Mutations in a nanobody modelled against dihydroneopterin aldolase

A loop phenylalanine, flanked by an aromatic-rich strand and a highly charged helix, marked the site examined on 7,8-dihydroneopterin aldolase from Alloprevotella. The binder was a nanobody. All structures were modelled, so every effect on binding reported here is a prediction and not a measurement.

Target sequence: MIEIALHQLQFYAFHGCLPQERVVGGDYTVDVHLILPDATTAIEEDDLNGTVNYAGVYEVVREEMEKPSNLLEHVCGRINRRLLTTFPLISAVTLTLTKVNPPIGAACLGASVTITTKREEV

Starting nanobody sequence: EVQLVESGGGLVQAGESLRLSCAASGSTFKNFSMGWYRQPPGKQREGVAAIYHGGDTAYAESVKGRFAISKANAKNTVYLQMNSLRPEDTAVYYCKVFRGARGYWGQGTQVTVSS

Structure prediction before any mutation:
Amino acid sequence: MIEIALHQLQFYAFHGCLPQERVVGGDYTVDVHLILPDATTAIEEDDLNGTVNYAGVYEVVREEMEKPSNLLEHVCGRINRRLLTTFPLISAVTLTLTKVNPPIGAACLGASVTITTKREEV
Amino acid sequence: EVQLVESGGGLVQAGESLRLSCAASGSTFKNFSMGWYRQPPGKQREGVAAIYHGGDTAYAESVKGRFAISKANAKNTVYLQMNSLRPEDTAVYYCKVFRGARGYWGQGTQVTVSS
Repeated sequence: MIEIALHQLQFYAFHGCLPQERVVGGDYTVDVHLILPDATTAIEEDDLNGTVNYAGVYEVVREEMEKPSNLLEHVCGRINRRLLTTFPLISAVTLTLTKVNPPIGAACLGASVTITTKREEV
Repeated sequence: EVQLVESGGGLVQAGESLRLSCAASGSTFKNFSMGWYRQPPGKQREGVAAIYHGGDTAYAESVKGRFAISKANAKNTVYLQMNSLRPEDTAVYYCKVFRGARGYWGQGTQVTVSS
């Protein structure tokens, strides 16, 4: 078993319901955690086909982050399903999407949603 | 290196129209989100309009119904059609394009609306 993580991917995006969120945008981070149940080929053979390309994972996340949604939960759901359908080696995805400095009328460093999706759920 | 060049600004009378263009060089931008921002005299820069990767748009309330954002992916160009201009629309207009965490600003084009 391999766990692969991309830490603190940074994005500028337009998620949310407020006009300022949709027209001006804001800063976001994404943490991705992938479970690959069979890692023998990558560990023993040094074979790139036995693992997942980090750049390919980033591109999926980026493409979905460029599609505004009202809910961060909806964005996470799209990303997780797409990662599972794109990369057959992945059995589970855990994704944390953080809106930096959220417009809640208080001093707050970030608001986040964490969603885990398993292959059997897709 | 990515460069953005705004054009189409100028001096117009209230009620007239202008079309701003923002052309990109050095890279294709068909998959980028793009926006128009403006800085009125003595004020902070504000968002005017956005067009997202999938083609959906959003507008500031003060320009809704009067301004239209569009893009021509084949020309690497985003446009802002500004109708029924008012003196309060006077500002330097900037385009910005985004991909991931990276954003690129144009140098700005002056729009002046006289009464």

Residues were numbered sequentially along each chain, without an antibody numbering scheme. Each step mutated the best nanobody so far, called the parent, and was compared with it. The starting nanobody could not be placed reliably on the target.

Step 1. Mutating asparagine 31 to methionine in CDR1 and alanine 101 to serine in CDR3 seemed not to matter for predicted binding. Met31 found no lasting partner. Ser101 lay against the target's Gln10 and formed a hydrogen bond between their backbones, an interaction that needs no serine hydroxyl. The parent was retained.

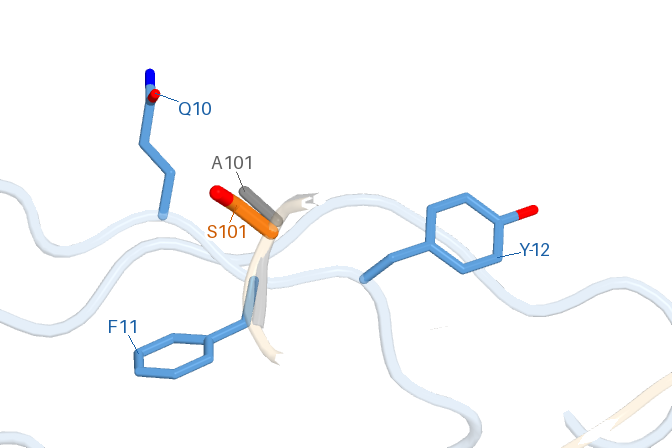
Alanine 101 to serine near the target's Gln10, Phe11 and Tyr12, with the old side chain gray, the new one orange and target residues blue. Only one of the repeated predictions is pictured each time, with dashes for its possible hydrogen bonds; the description keeps to bonds found in a majority of the models.

Step 2. With glycine 54 changed to aspartate in CDR2, the target was predicted to be engaged about as well as by the parent. Neither version settled into a dependable position, so the added negative charge could not be tied to any partner. The mutation was dropped.

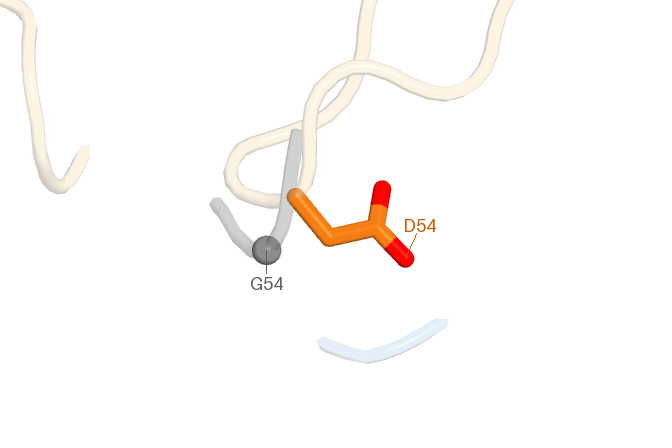
Glycine 54 to aspartate, with no target residue near enough to be drawn.

Step 3. Asparagine 31 to glutamine with serine 33 to proline, both in CDR1, made predicted binding essentially no different. Gln31 grazed the target's Glu66, while the Pro33 ring rested against its Phe14 and Glu66. Proline offers a nonpolar surface but cannot donate a hydrogen bond. These contacts brought no clear gain, and the parent stayed.

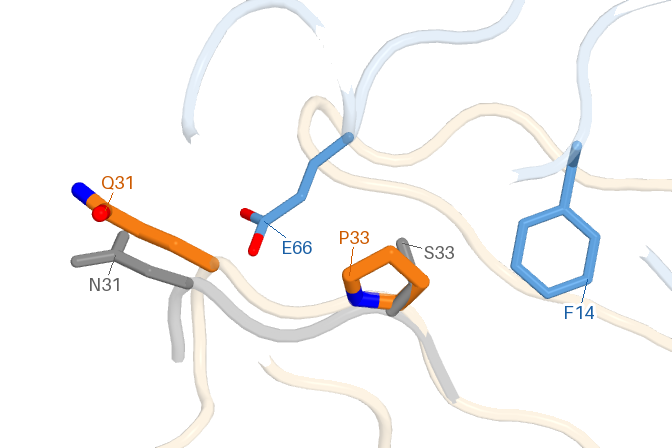
Serine 33 to proline and asparagine 31 to glutamine, with the target's Phe14 and Glu66.

Step 4. For the variant combining serine 33 to threonine in CDR1 and histidine 53 to glycine in CDR2, the predicted strength of binding grew. Thr33 sat against the target's Phe14, and Gly53 came lightly into contact with its Glu66. Threonine adds a methyl group suited to an aromatic ring, and losing the histidine may have let CDR2 approach the helix, but the two effects were not separated. This variant became the parent.

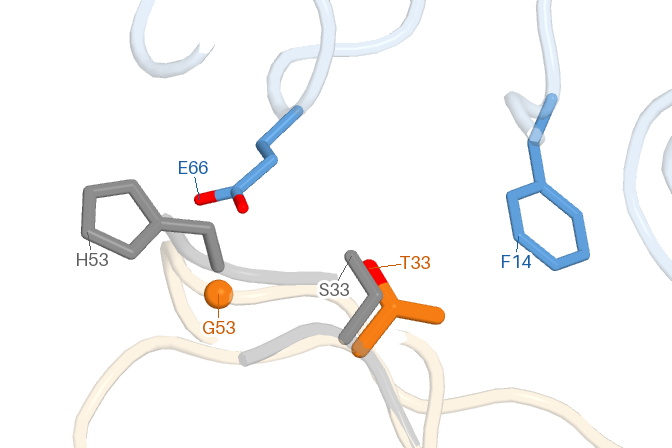
Serine 33 to threonine and histidine 53 to glycine, with the target's Phe14 and Glu66.

Step 5. Binding was evaluated for glycine 100 to lysine in CDR3, which was predicted to hurt it severely. Gly100 had been hydrogen-bonded, backbone to backbone, with Tyr12 in the target's strand, and the variant lost its defined placement. Such close pairing probably left no room for a long side chain, or required a backbone shape that favors glycine. Gly100 was kept.

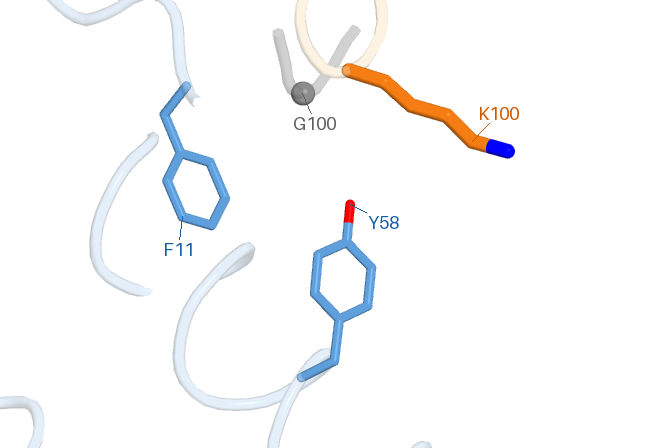
Glycine 100 to lysine, with the target's Phe11 and Tyr58.

Step 6. Alanine 101 to arginine in CDR3 appeared to hurt binding in the prediction. The small alanine had nestled against the target's Gln10 and Phe11, whereas the arginine variant had no reliable binding mode. A long, charged side chain may have been hard to accommodate so near the strand. The mutation was rejected.

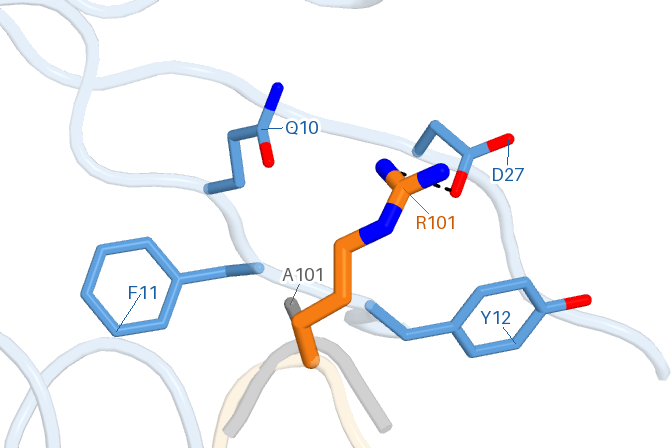
Alanine 101 to arginine, with the target's Gln10, Phe11, Tyr12 and Asp27.

Step 7. With alanine 50 changed to glycine in CDR2 and alanine 101 to leucine in CDR3, the modelled target was engaged far worse than by the parent. Ala50 had just reached the target's Arg22 and Val23, and Ala101 had lain against its Gln10 and Phe11. The variant could not be positioned with certainty. One mutation removed a methyl group and the other added bulk beside the strand; either could have been responsible, and both were discarded.

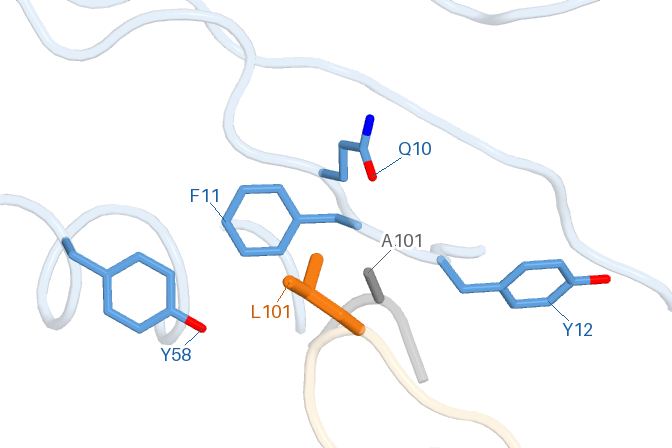
Alanine 101 to leucine, with the target's Gln10, Phe11, Tyr12 and Tyr58.

Step 8. Alanine 50 to leucine in CDR2 made predicted binding stronger. Where alanine had only skimmed the target's Arg22 and Val23, leucine fitted against its Phe14 and Val23, plausibly filling a hydrophobic gap. CDR1 also gained contacts: the backbones of Asn31 and Thr33 formed hydrogen bonds to the target's Arg62 and Glu66, respectively, and Phe32 leaned on that same arginine. The nanobody's Ala58 lost its contact with the target's Arg22. Leu50 was carried forward.

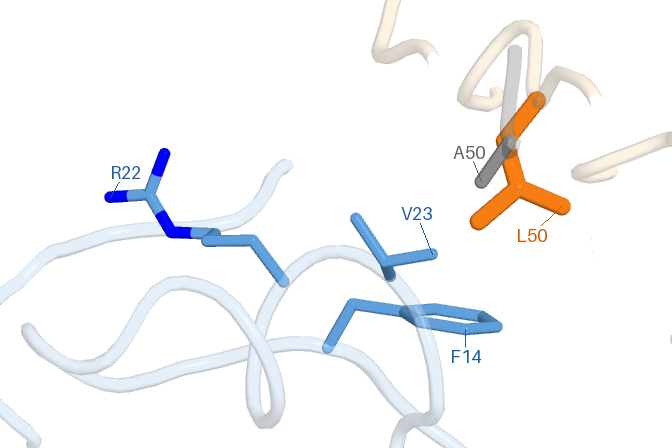
Alanine 50 to leucine, with the target's Phe14, Arg22 and Val23.

Step 9. For the threonine 33 to tyrosine variant in CDR1, predicted binding strength shrank sharply. Thr33 had touched the target's Phe14 while bonding to its Glu66 through both backbone and hydroxyl. With tyrosine, no dependable complex emerged. Its large ring probably did not fit and would have carried the hydroxyl well away from the original position. Thr33 remained.

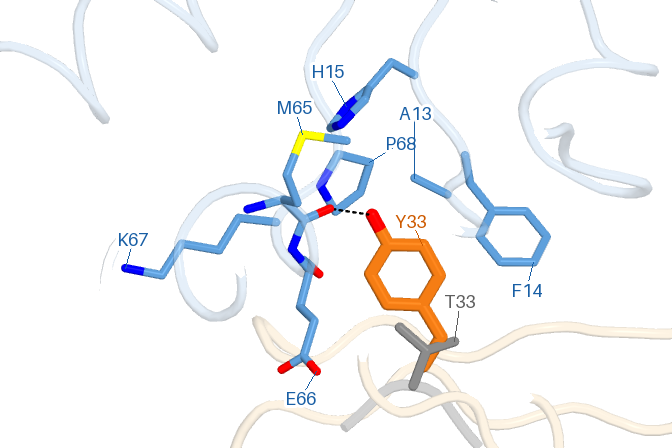
Threonine 33 to tyrosine, with target residues including Phe14, Glu66, Lys67 and Pro68.

Step 10. Binding was evaluated for alanine 101 to serine alone, which in the prediction neither helped nor hurt. Ser101 preserved alanine's contacts with the target's Gln10 and Phe11, although the backbone hydrogen bond to Gln10 was no longer seen. Together with step 6, this suggested that a small side chain was tolerated here more readily than a large one. The parent was unchanged.

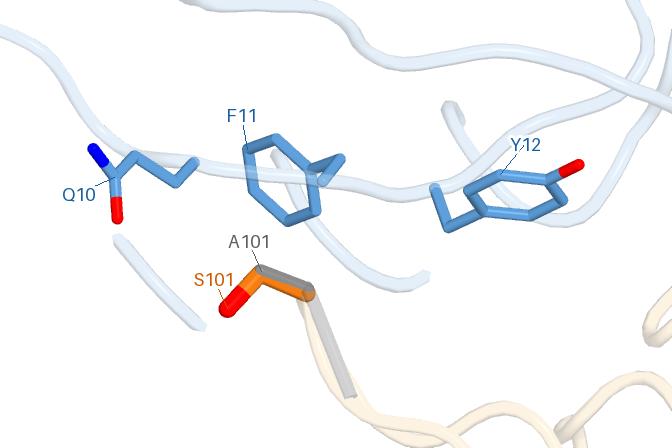
Alanine 101 to serine, with the target's Gln10, Phe11 and Tyr12.

Step 11. Tyrosine 59 to lysine in CDR2 with phenylalanine 98 to leucine in CDR3 seemed to have little effect on computed binding. The nanobody's Tyr59 had no steady partner, and Lys59 merely brushed the target's Val23. Phe98 had spanned the target's Tyr12 and Phe14; Leu98 kept only Tyr12, and Thr33 also parted from Phe14. The contacts did not explain why these losses cost so little. Neither mutation was adopted.

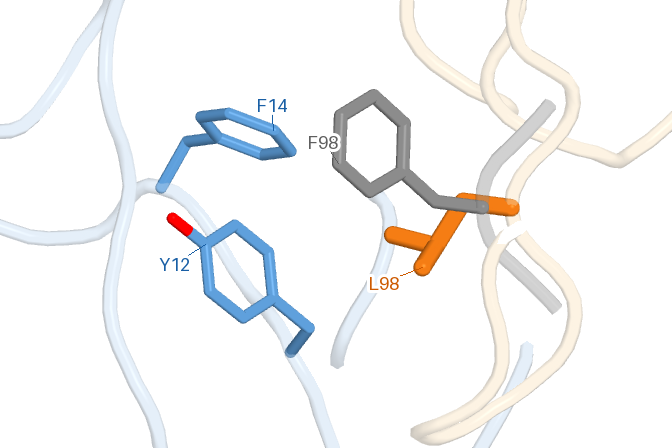
Phenylalanine 98 to leucine, with the target's Tyr12 and Phe14.

Step 12. With phenylalanine 32 changed to isoleucine in CDR1, and tyrosine 52 to phenylalanine, glycine 54 to glutamate and tyrosine 59 to threonine in CDR2, the target was predicted to be engaged much worse than by the parent. The variant's placement became uncertain. Tyr52 had rested against the target's Phe14 and Pro68 and hydrogen-bonded to its Arg22 backbone, using a hydroxyl that phenylalanine lacks. Phe32 had contacted the target's Arg62, Gly54 had bordered its Glu66 and Lys67, and Tyr59 had made no lasting contact. The missing hydroxyl or an acid near Glu66 could have contributed, but no cause was isolated. The set was rejected.

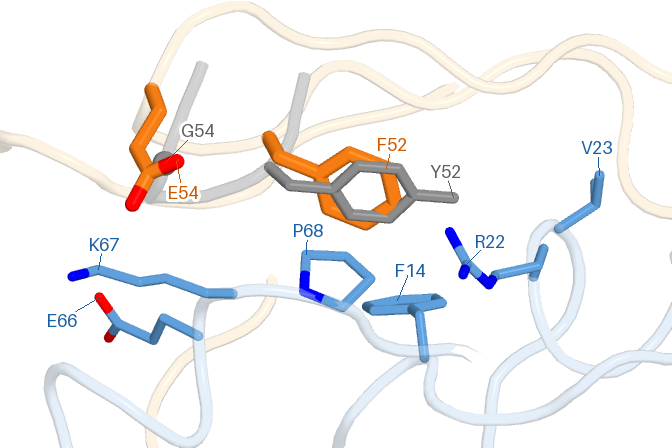
Tyrosine 52 to phenylalanine and glycine 54 to glutamate, with target residues including Phe14, Arg22, Glu66, Lys67 and Pro68.

Step 13. Phenylalanine 98 to asparagine in CDR3 made predicted binding weaker. Asn98 still met the target's Phe14 but no longer its Tyr12. A short polar amide covers aromatic rings poorly, and the tolerance of leucine in step 11, albeit alongside another mutation, suggested that a hydrophobic side chain mattered here. Phe98 was retained.

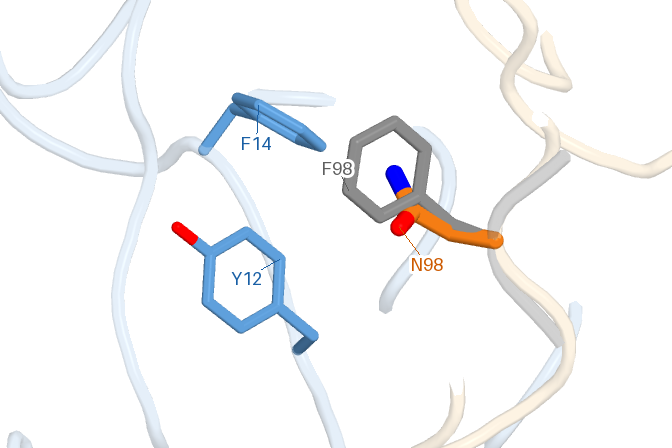
Phenylalanine 98 to asparagine, with the target's Tyr12 and Phe14.

Step 14. For the variant with phenylalanine 32 to tyrosine and threonine 33 to asparagine in CDR1, the expected strength of binding fell steeply. The parent's contacts here, Phe32 with the target's Arg62 and Thr33 with its Phe14 and Glu66, gave way to an unresolved arrangement. Asparagine lacks threonine's methyl group and presents its polar atoms differently, while tyrosine enlarges an already bulky residue. Their shares could not be distinguished, and both were dropped.

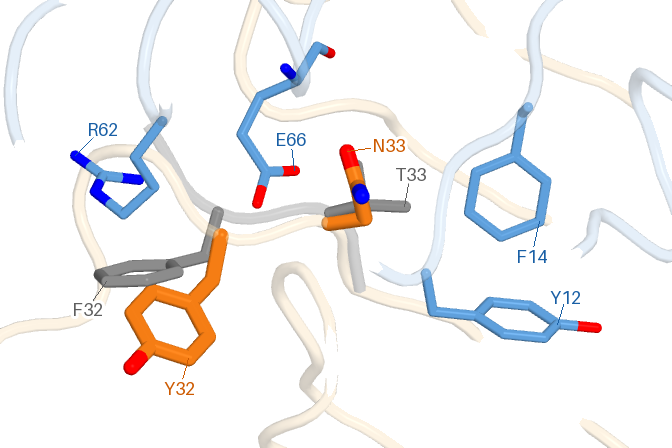
Threonine 33 to asparagine and phenylalanine 32 to tyrosine, laid onto the parent's pose, with the target's Tyr12, Phe14, Arg62 and Glu66.

Step 15. Binding was evaluated for alanine 101 to leucine alone, which was predicted to hurt it greatly. Ala101 had paired with the backbone of the target's Gln10 and contacted Gln10 and Phe11; the leucine variant could not be seated reliably. Since both leucine and arginine were unfavorable while serine was neutral, size was the likely constraint. Leucine may therefore have been enough to explain step 7. Ala101 stayed.

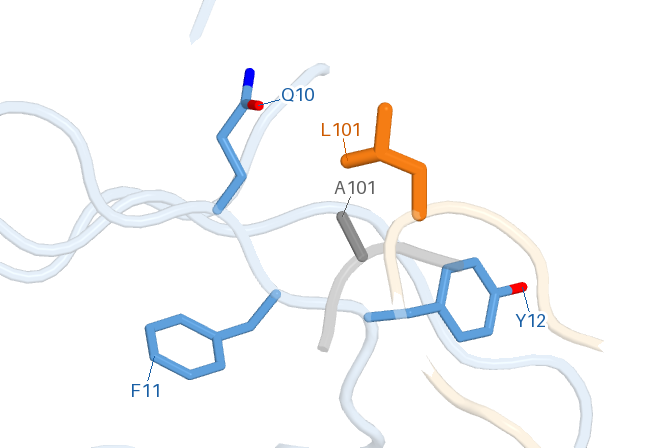
Alanine 101 to leucine, with the target's Gln10, Phe11 and Tyr12.

Step 16. Phenylalanine 32 to lysine in CDR1 seemed to hurt predicted binding badly. The phenyl ring had lain along the target's Arg62, and with lysine the model no longer defined a clear complex. A long, positively charged side chain beside that arginine may have been repelled. The parent was kept.

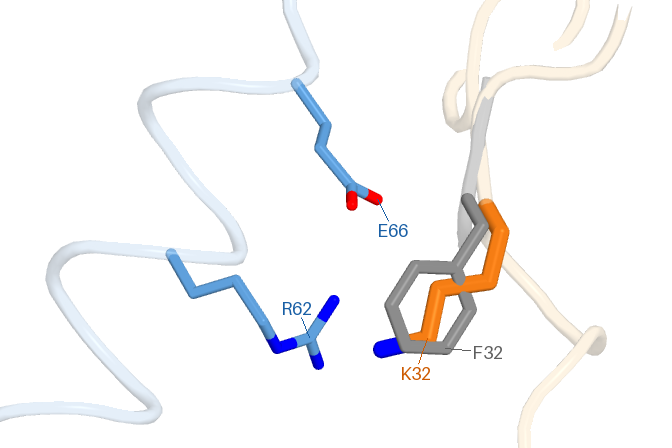
Phenylalanine 32 to lysine, with the target's Arg62 and Glu66.

Step 17. With phenylalanine 32 changed to serine, the target was predicted to be engaged better than by the parent. Ser32 made only glancing contact with the target's Arg62 and Glu66, and the Asn31 backbone lost its hydrogen bond to Arg62, so the contacts did not account for the gain. A small, uncharged polar residue may have suited this charged helix better than the larger ones tried. Ser32 passed into the new parent.

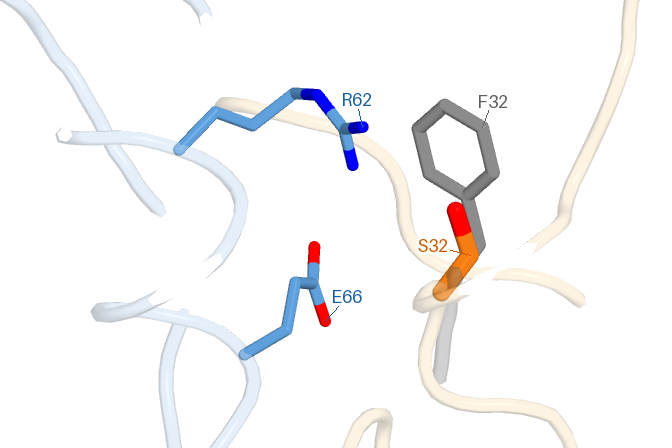
Phenylalanine 32 to serine, with the target's Arg62 and Glu66.

Step 18. Asparagine 31 to lysine in CDR1, glycine 54 to aspartate in CDR2, and arginine 102 to glutamine and glycine 103 to glutamine in CDR3 together made computed binding stronger. Asn31 had only skirted the target's Arg62, Glu63 and Glu66; Lys31 formed a salt bridge with Glu63, though it also approached the like-charged Arg82. Asp54 settled against the target's Lys67, which glycine had scarcely reached. Gln103 added a contact with the target's Tyr12, while position 102 remained without a steady partner. Better charge matching and added contact area were plausible explanations, but no single mutation could be credited. All were carried forward.

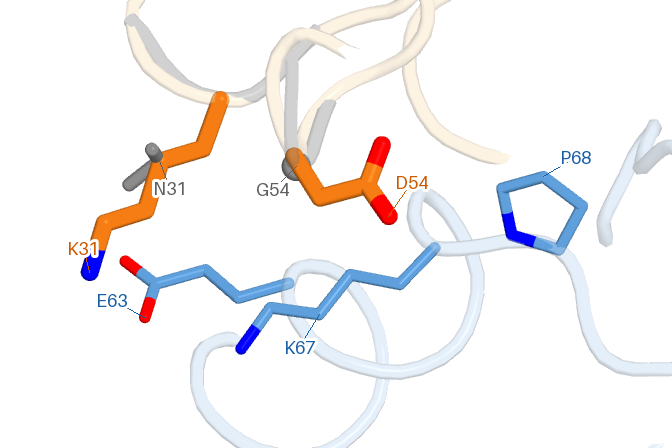
Asparagine 31 to lysine and glycine 54 to aspartate, with the target's Glu63, Lys67 and Pro68.

Step 19. For the variant with threonine 33 to arginine in CDR1, glycine 53 to lysine and alanine 58 to valine in CDR2, and arginine 99 to histidine in CDR3, predicted binding strength dropped markedly. No trustworthy placement remained. Thr33 and the Gly53 backbone had both hydrogen-bonded to the target's Glu66, and long replacements may have crowded it despite their complementary charge. Arg99 had formed a salt bridge with the target's Glu59 while lying along its like-charged Arg62; the shorter, mostly neutral histidine was unlikely to reproduce this. Ala58 had only grazed the target's Val23. The effects were not separable, and the variant was rejected.

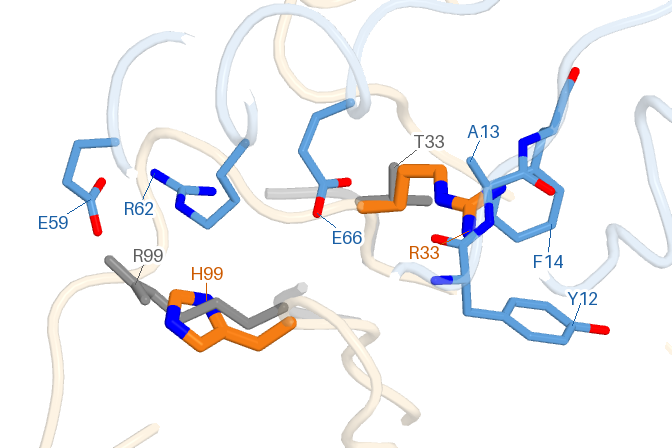
Threonine 33 to arginine and arginine 99 to histidine, laid onto the parent's pose, with target residues including Phe14, Glu59, Arg62 and Glu66.

The best design overall came from step 18. It carried Lys31, Ser32, Thr33, Leu50, Gly53, Asp54, Gln102 and Gln103, had a well-defined modelled interface, and was predicted to bind far better than the starting nanobody.

Final nanobody sequence: EVQLVESGGGLVQAGESLRLSCAASGSTFKKSTMGWYRQPPGKQREGVALIYGDGDTAYAESVKGRFAISKANAKNTVYLQMNSLRPEDTAVYYCKVFRGAQQYWGQGTQVTVSS

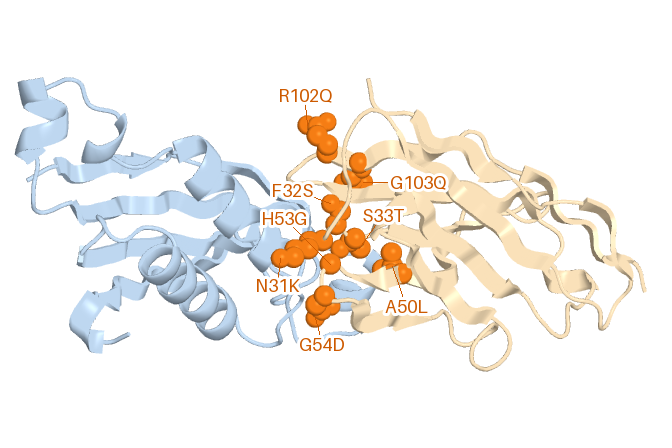
The final complex, with the target pale blue, the nanobody pale orange and side chains differing from the start shown as orange spheres.

The predictions favored a binder that surrounded the target's Phe14 with nonpolar surface from Thr33, Leu50, Tyr52 and Phe98. Position 50 benefited from a hydrophobic side chain long enough to reach both Phe14 and Val23 on the target, and position 98 preferred a hydrophobic residue against the target's Tyr12. Tyr52 also supplied a hydrogen bond to the target's Arg22 backbone. Along the target's strand, the models favored Gly100 and a small residue at 101, allowing backbone pairing with Tyr12 and Gln10.

On the charged helix, the favored design used compact residues for close hydrogen bonds: Thr33 and Gly53 to the target's Glu66, and Ser32, in the final model, to its Arg62. Longer basic residues, Lys31 and Arg99, reached the target's Glu63 and Glu59, while Asp54 lay by its Lys67, although none of these was shown individually to improve predicted binding. The predictions argued against bulk at binder positions 33, 100 and 101, lysine at 32, and a short polar residue at 98.